Mutating a nanobody against Cro, step by step

The target is regulatory protein 30 (Cro) from Enterobacterales.

Target sequence: MINKKSQSSTPLEKAINAVGGSQKVLAEKVGVTPQAINMLKKRGGTLPVKKMRKYEEVTGLPREVLYPGIFAA

Starting nanobody, numbered sequentially along the chain: QVQLQESGGGLVQAGGSLRLSCTTSGFTPSIASISWFRQAPGEEREFVGAIALINGDTYYADSVKGRFTISRDNAKNTFYLQMNSLKTEDTAVYYCAARRRYTSGSSRSGGFEYWGQGTQVTVSS

The predicted pose of the binder on its target:
Amino acid sequence: MINKKSQSSTPLEKAINAVGGSQKVLAEKVGVTPQAINMLKKRGGTLPVKKMRKYEEVTGLPREVLYPGIFAA
Amino acid sequence: QVQLQESGGGLVQAGGSLRLSCTTSGFTPSIASISWFRQAPGEEREFVGAIALINGDTYYADSVKGRFTISRDNAKNTFYLQMNSLKTEDTAVYYCAARRRYTSGSSRSGGFEYWGQGTQVTVSS
Repeated sequence: MINKKSQSSTPLEKAINAVGGSQKVLAEKVGVTPQAINMLKKRGGTLPVKKMRKYEEVTGLPREVLYPGIFAA
Repeated sequence: QVQLQESGGGLVQAGGSLRLSCTTSGFTPSIASISWFRQAPGEEREFVGAIALINGDTYYADSVKGRFTISRDNAKNTFYLQMNSLKTEDTAVYYCAARRRYTSGSSRSGGFEYWGQGTQVTVSS
């Protein structure tokens, strides 16, 4: 069941917070440009599925947190 | 490594409350989150919730949001799952898991997971 109660934060925001709150640090650790992170933000803060493992590795958060629209309970 | 042990499971009536504990040993600074999962017989394992250690943020599956709460004790080696307003569909074996952040040069890819053995929660109507 997908969460119907909107969380105030997007998956991207959760990932940024999980590395200490810096968008630049997240980009560096994932291996993308800061501009790539800005594009994700502009598009609603959904993380790219092709980089799922990297985002899990970098943030240490479960995939169910980072990709809620994909993983149903 | 990290070793996890769940406790606090048992039999409880619907509408009741129960608190599970997850005690960690072999702590490492690279542990990034503690998560709770559950699995009923014949079902796939289901995410229940998580706490991020860097800032204490908590996350919950829709099925438990508003009823379950994750917290950490001051000694920082025990994590709790407070379960309120329990329903029969909450019956499951509950597992805690620790997930570490990827470190460069690690022999295993990031997201290392350590799991407890589980504790049974049974909710009777």

None of these binders has been made or tested, so all structures and binding effects are predictions.

What does Tyr59Ala/Arg99Val do to the starting design, our first baseline? The binder's Tyr59, in CDR2, rests against target Lys14 and Val65. Its Arg99, in CDR3, forms a salt bridge with target Glu56 and touches Gly60 and Leu61.

Result: Predicted binding is greatly reduced, and no reliable complex emerges. Losing the aromatic ring, the charge pair or both could be responsible. The baseline stays.

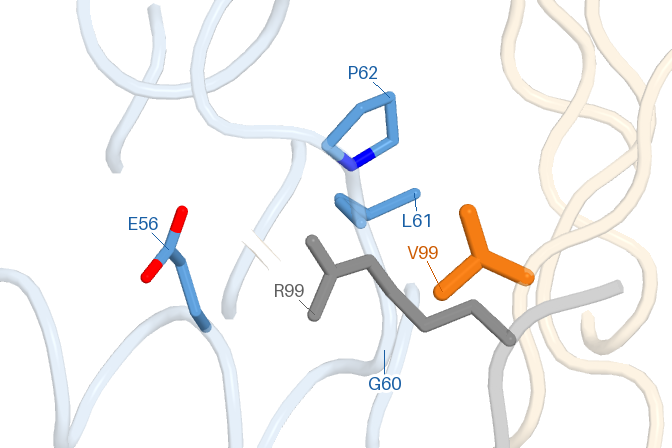
Arg99Val near target Glu56, Gly60, Leu61 and Pro62, with the old side chain gray, the new one orange and target residues blue. Here and below, any dashes link polar atoms that lie close in one sampled model; a bond that most other predictions lack is treated as absent in the text.

What about Arg99Ser/Ser109Glu? This step replaces the same arginine along with CDR3's Ser109, which hydrogen-bonds to target Arg53.

Result: Predicted binding is much weaker, with no dependable placement, and both mutations are dropped. Glutamate could in principle pair with target Arg53, but the two steps so far both remove binder Arg99, hinting that its salt bridge matters.

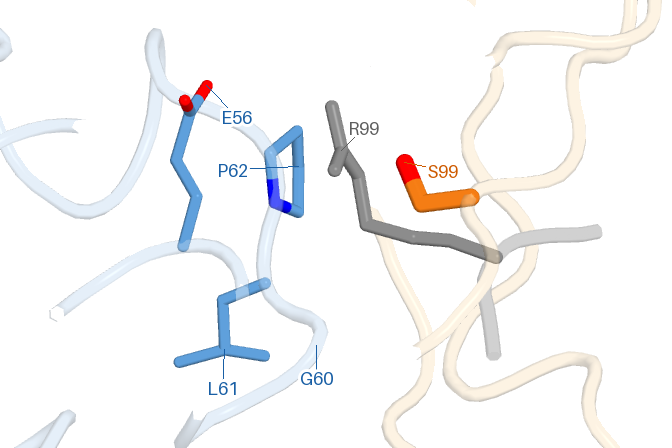
Arg99Ser with target Glu56, Gly60, Leu61 and Pro62.

How does Ser35Thr/Asp57Thr fare? The binder's Ser35 (CDR1) only grazes target Pro62, and its Asp57 (CDR2) grazes target Asn17.

Result: Predicted binding falls sharply, so neither is kept. Thr35 still grazes the target, while Thr57 has no lasting contact. Elsewhere, binder Phe47 leaves target Pro62, binder Arg101 and Tyr102 lose hydrogen bonds to the target backbone, and binder Arg99 nears the similarly charged target Arg63. Peripheral mutations can apparently disturb the central fit.

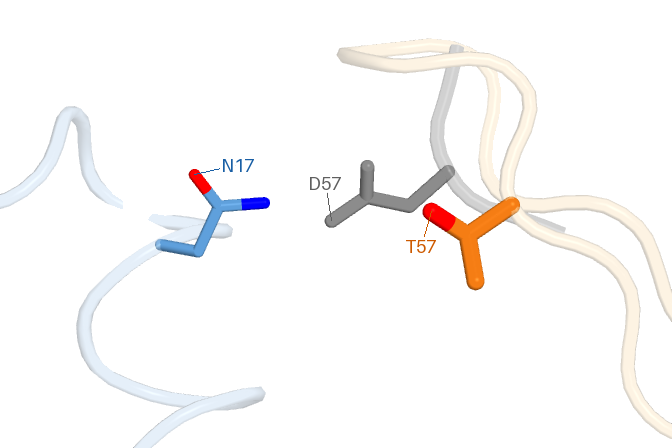
Asp57Thr with target Asn17.

What follows from Ser33Val/Tyr102Lys? In CDR1, Ser33 hydrogen-bonds to the backbone of target Gly60. In CDR3, Tyr102 lies against target Glu57, and their backbones share a hydrogen bond.

Result: The pair is discarded, with far weaker predicted binding and no trustworthy arrangement. Valine lacks serine's hydroxyl and lysine lacks tyrosine's ring, and either loss might matter.

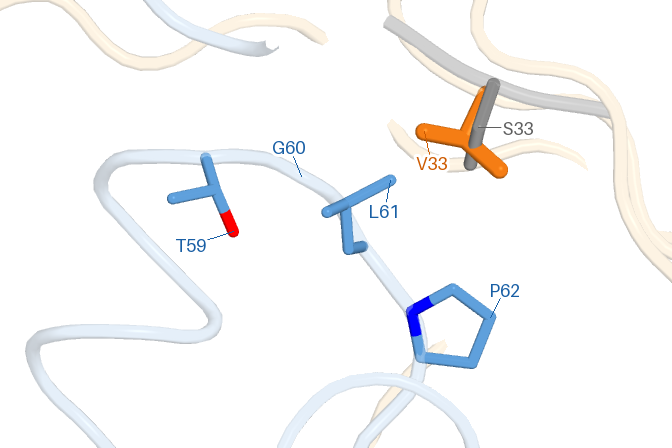
Ser33Val with target Thr59, Gly60, Leu61 and Pro62.

What happens with Ile54Phe/Tyr102Ala? This enlarges a CDR2 residue touching target Ala18 and removes the binder's ring beside target Glu57.

Result: Predicted binding is reduced, and the baseline stands. Phe54 reaches target Asn17 as well as Ala18, and Ala102 retains the backbone bond and contact with target Glu57. Alanine may cover that residue less well, though Phe54 could also be the cause.

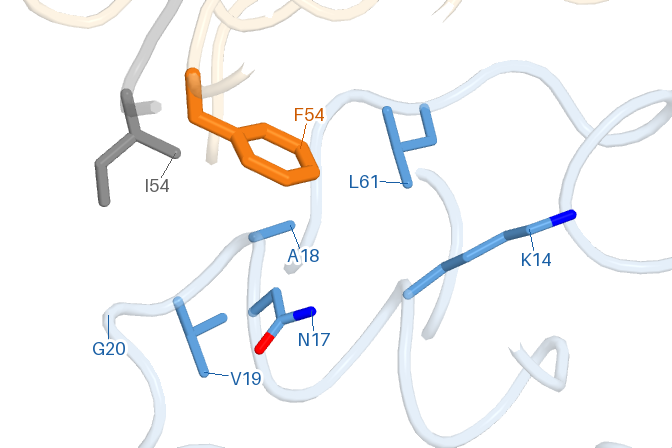
Ile54Phe with target Lys14, Asn17, Ala18 and their neighbors.

How does Ser109Tyr behave, putting a large ring where the binder's serine hydrogen-bonds to target Arg53?

Result: Predicted binding is essentially unchanged, and serine stays. Tyr109 finds no consistent partner, which suggests that the original hydrogen bond contributes little.

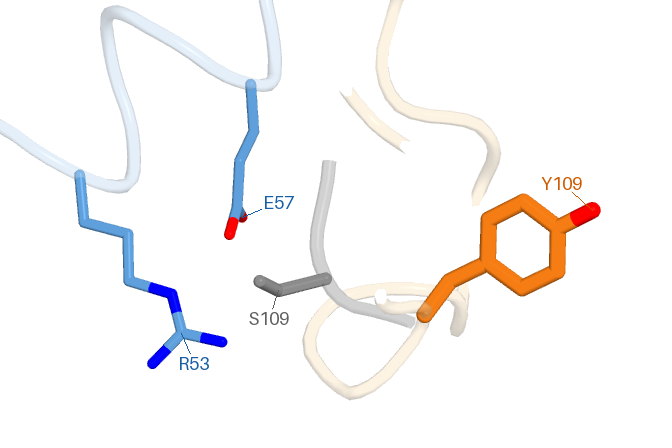
Ser109Tyr with target Arg53 and Glu57.

And Arg101Tyr? This CDR3 arginine hydrogen-bonds to the backbone of target Ala18 and leans on Val58.

Result: There is little change in predicted binding, and arginine is retained. Tyr101 lies against target Thr59 instead, so either the new contact compensates or the old ones are dispensable.

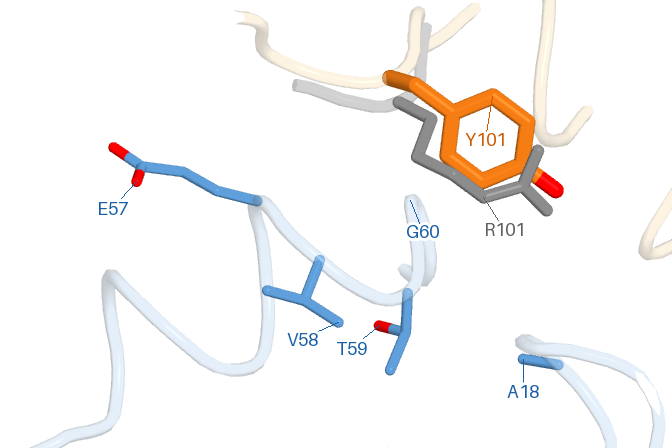
Arg101Tyr with target Ala18, Val58, Thr59 and their neighbors.

What does Gly110Pro do at a CDR3 position with no persistent target contact?

Result: Predicted binding is weaker, so glycine remains. Proline also stays clear of the target, leaving contacts unable to explain the loss. Its ring may restrict a backbone shape that the loop needs.

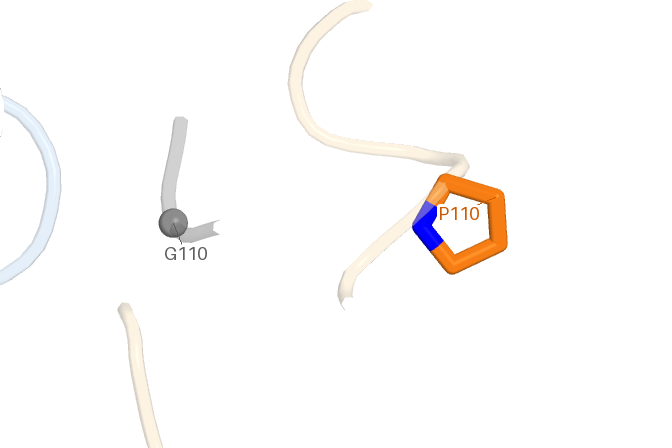
Gly110Pro, with the old binder laid onto the new pose and no target residue near enough to draw.

What comes of Tyr102Phe/Gly111Lys? The binder's ring beside target Glu57 loses its hydroxyl, and a CDR3 glycine with no regular target partner becomes positively charged.

Result: Predicted binding is improved, and both mutations enter the baseline. Phe102 keeps the contact and backbone bond with target Glu57, so these do not need the hydroxyl. Lys111 makes no stable contact. The contacts do not explain the gain, and neither mutation can be credited alone.

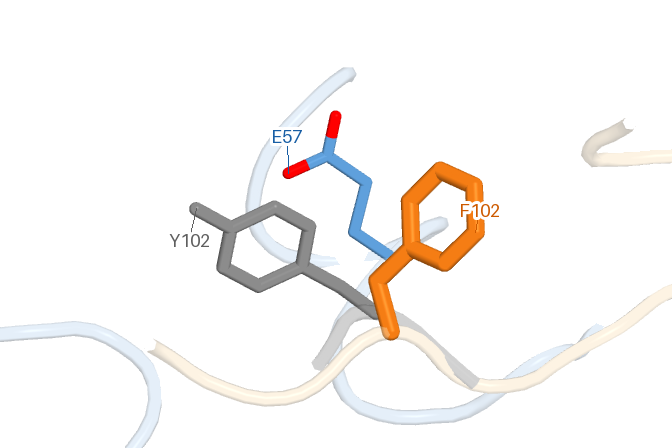
Tyr102Phe with target Glu57.

How does this baseline respond to Arg100Gln? This CDR3 arginine only brushes target Glu57 and Gly60.

Result: Predicted binding is reduced, and the mutation is left behind. Gln100 brushes the same residues. Arginine may help through longer-range attraction to the target's glutamates, or by supporting the loop.

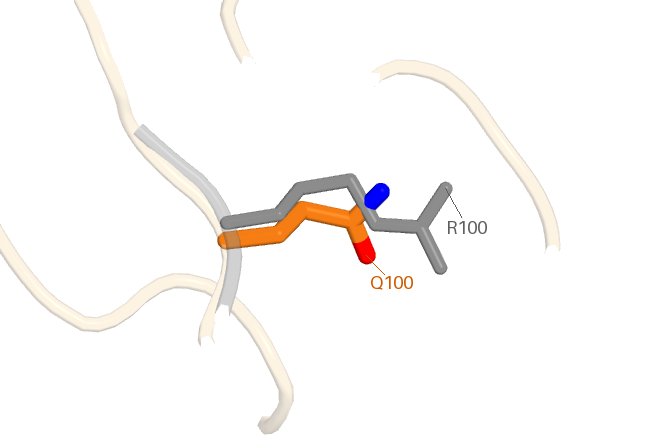
Arg100Gln, with no target residue near enough to draw.

What about Tyr59Phe, which takes the hydroxyl off the CDR2 ring touching target Lys14 and Val65?

Result: Predicted binding is stronger, and Phe59 joins the baseline. It touches the same two residues. A plain hydrophobic ring plausibly suits valine and the hydrocarbon stem of lysine better, with no hydroxyl to pull away from water.

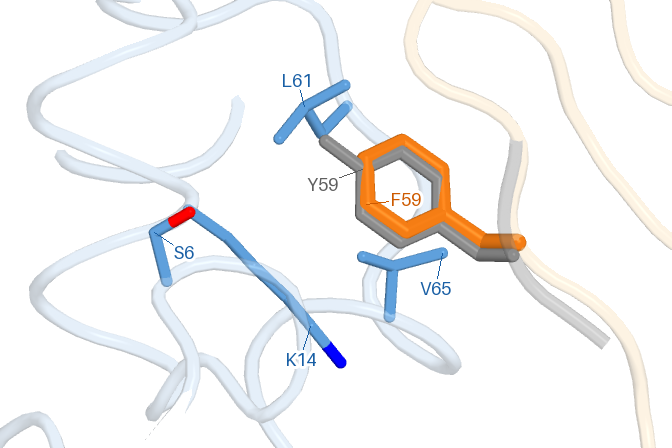
Tyr59Phe with target Ser6, Lys14, Leu61 and Val65.

What does Arg100Asn/Phe112Tyr bring? Binder Arg100 skims target Glu57 and Gly60, while Phe112, also in CDR3, sits against target Glu56 and Glu57 in this baseline.

Result: Predicted binding drops steeply, the binder cannot be reliably placed, and the pair is rejected. Removing Arg100 has already proved costly in the model, and a hydroxyl at position 112 may add crowding.

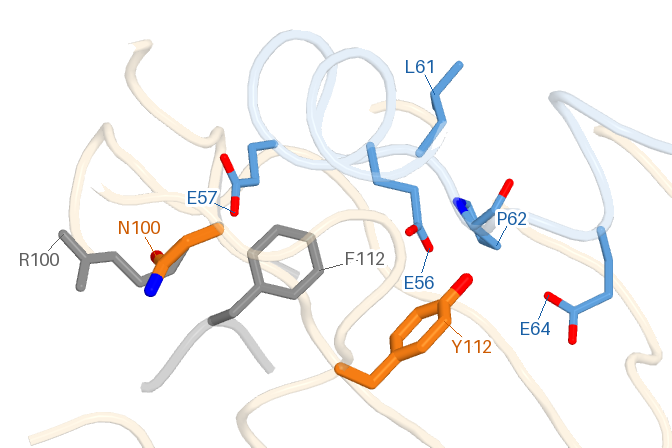
Arg100Asn/Phe112Tyr laid onto the earlier design's pose, with target Glu56, Glu57, Leu61, Pro62 and Glu64.

How does Ser33Asp fare, placing a carboxylate where the binder's hydroxyl bonds to the backbone of target Gly60?

Result: Predicted binding is far weaker, without a convincing complex, and serine stays. Aspartate is larger, costly to bury and normally unable to donate a side-chain hydrogen bond, any of which could hurt here.

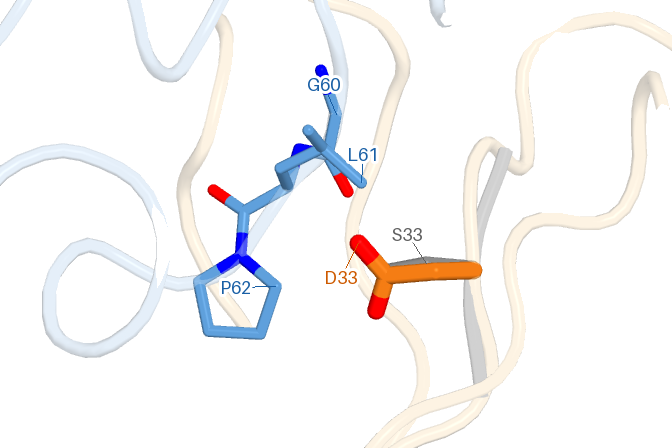
Ser33Asp laid onto the earlier design's pose, with target Gly60, Leu61 and Pro62.

What happens when Ser104Met lengthens a CDR3 residue that has no sustained target contact?

Result: Predicted binding is about the same, and the mutation is not adopted. Met104 just reaches target Glu28 and Lys29, probably too lightly to matter.

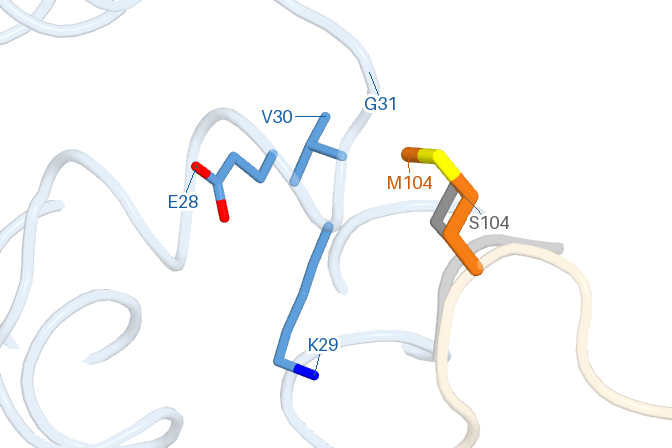
Ser104Met with target Glu28, Lys29, Val30 and Gly31.

What of Ala52Trp/Phe112Gln? The binder's Ala52, in CDR2, scarcely meets target Leu61, and its Phe112 rests on target Glu56 and Glu57.

Result: Predicted binding is greatly reduced, and the baseline holds. Trp52 contacts target Lys14, Leu61 and Val65, and Gln112 hydrogen-bonds to the backbone of target Glu56, but binder Ile54 loses target Ala18. The bulky tryptophan may displace CDR2, or the missing ring at 112 may outweigh the new contacts.

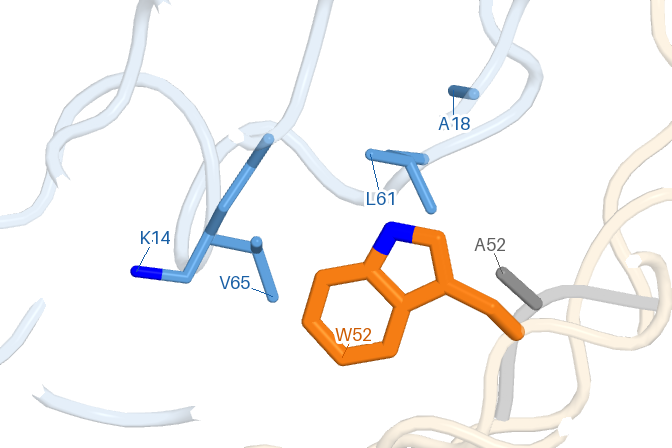
Ala52Trp with target Lys14, Ala18, Leu61 and Val65.

How does Ser33Gln compare, with a longer, neutral hydrogen-bonding group replacing the serine bonded to target Gly60?

Result: Predicted binding is much weaker, and glutamine is not kept. Gln33 touches target Pro62 instead, and the binder shifts. Its Phe47 and Ile54 lose target Pro62 and Ala18, respectively, while its Phe59 gains Leu61. Binder Arg99 trades target Glu56 for Glu64 and approaches the positive Arg63. Together with valine and aspartate, this suggests that position 33 has little room for anything larger than serine.

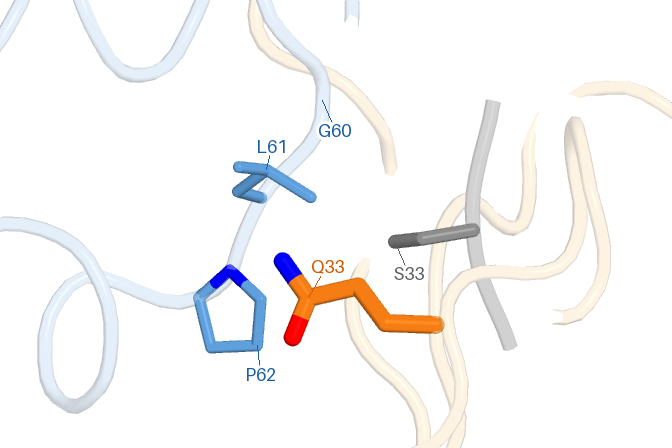
Ser33Gln with target Gly60, Leu61 and Pro62.

The best design overall carries Tyr59Phe/Tyr102Phe/Gly111Lys, with stronger predicted binding than the start and a confidently modelled interface.

Final sequence: QVQLQESGGGLVQAGGSLRLSCTTSGFTPSIASISWFRQAPGEEREFVGAIALINGDTFYADSVKGRFTISRDNAKNTFYLQMNSLKTEDTAVYYCAARRRFTSGSSRSGKFEYWGQGTQVTVSS

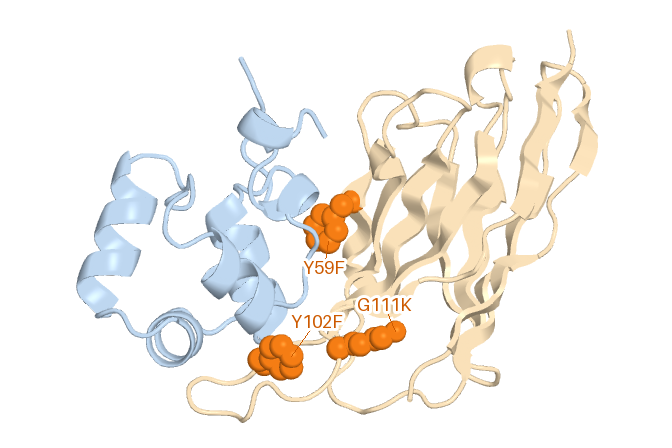
The whole final complex, with the target pale blue, the binder pale orange and side chains that differ from the start as orange spheres.

The predictions favor a binder that fits closely around the target's Gly60 to Pro62 loop, using small residues at Ala32, Ser33 and Ala50. They also favor a long, positive side chain at binder position 99 to pair with target Glu56, although Arg99 is never mutated alone. In the final model, binder Arg108 adds a salt bridge to target Glu57.

Hydrophobic side chains surround this center. Framework Phe37 and Phe47 meet target Glu64, with Phe47 also covering Pro62, Val65 and Ala73. Binder Ile54 touches target Ala18, and phenylalanine is preferred to tyrosine at binder position 59, against target Lys14 and Val65. Binder Phe112 covers target Glu56 and Glu57, while binder Phe102, favored together with Lys111, holds a backbone bond to that Glu57.

Binder positions 101, 104 and 109 tolerate the replacements tried. The predictions argue against enlarging Ser33, replacing Arg100 or putting proline at 110 and, on the less direct evidence of paired mutations, against changing Arg99 or Phe112 or removing the rings at 59 and 102.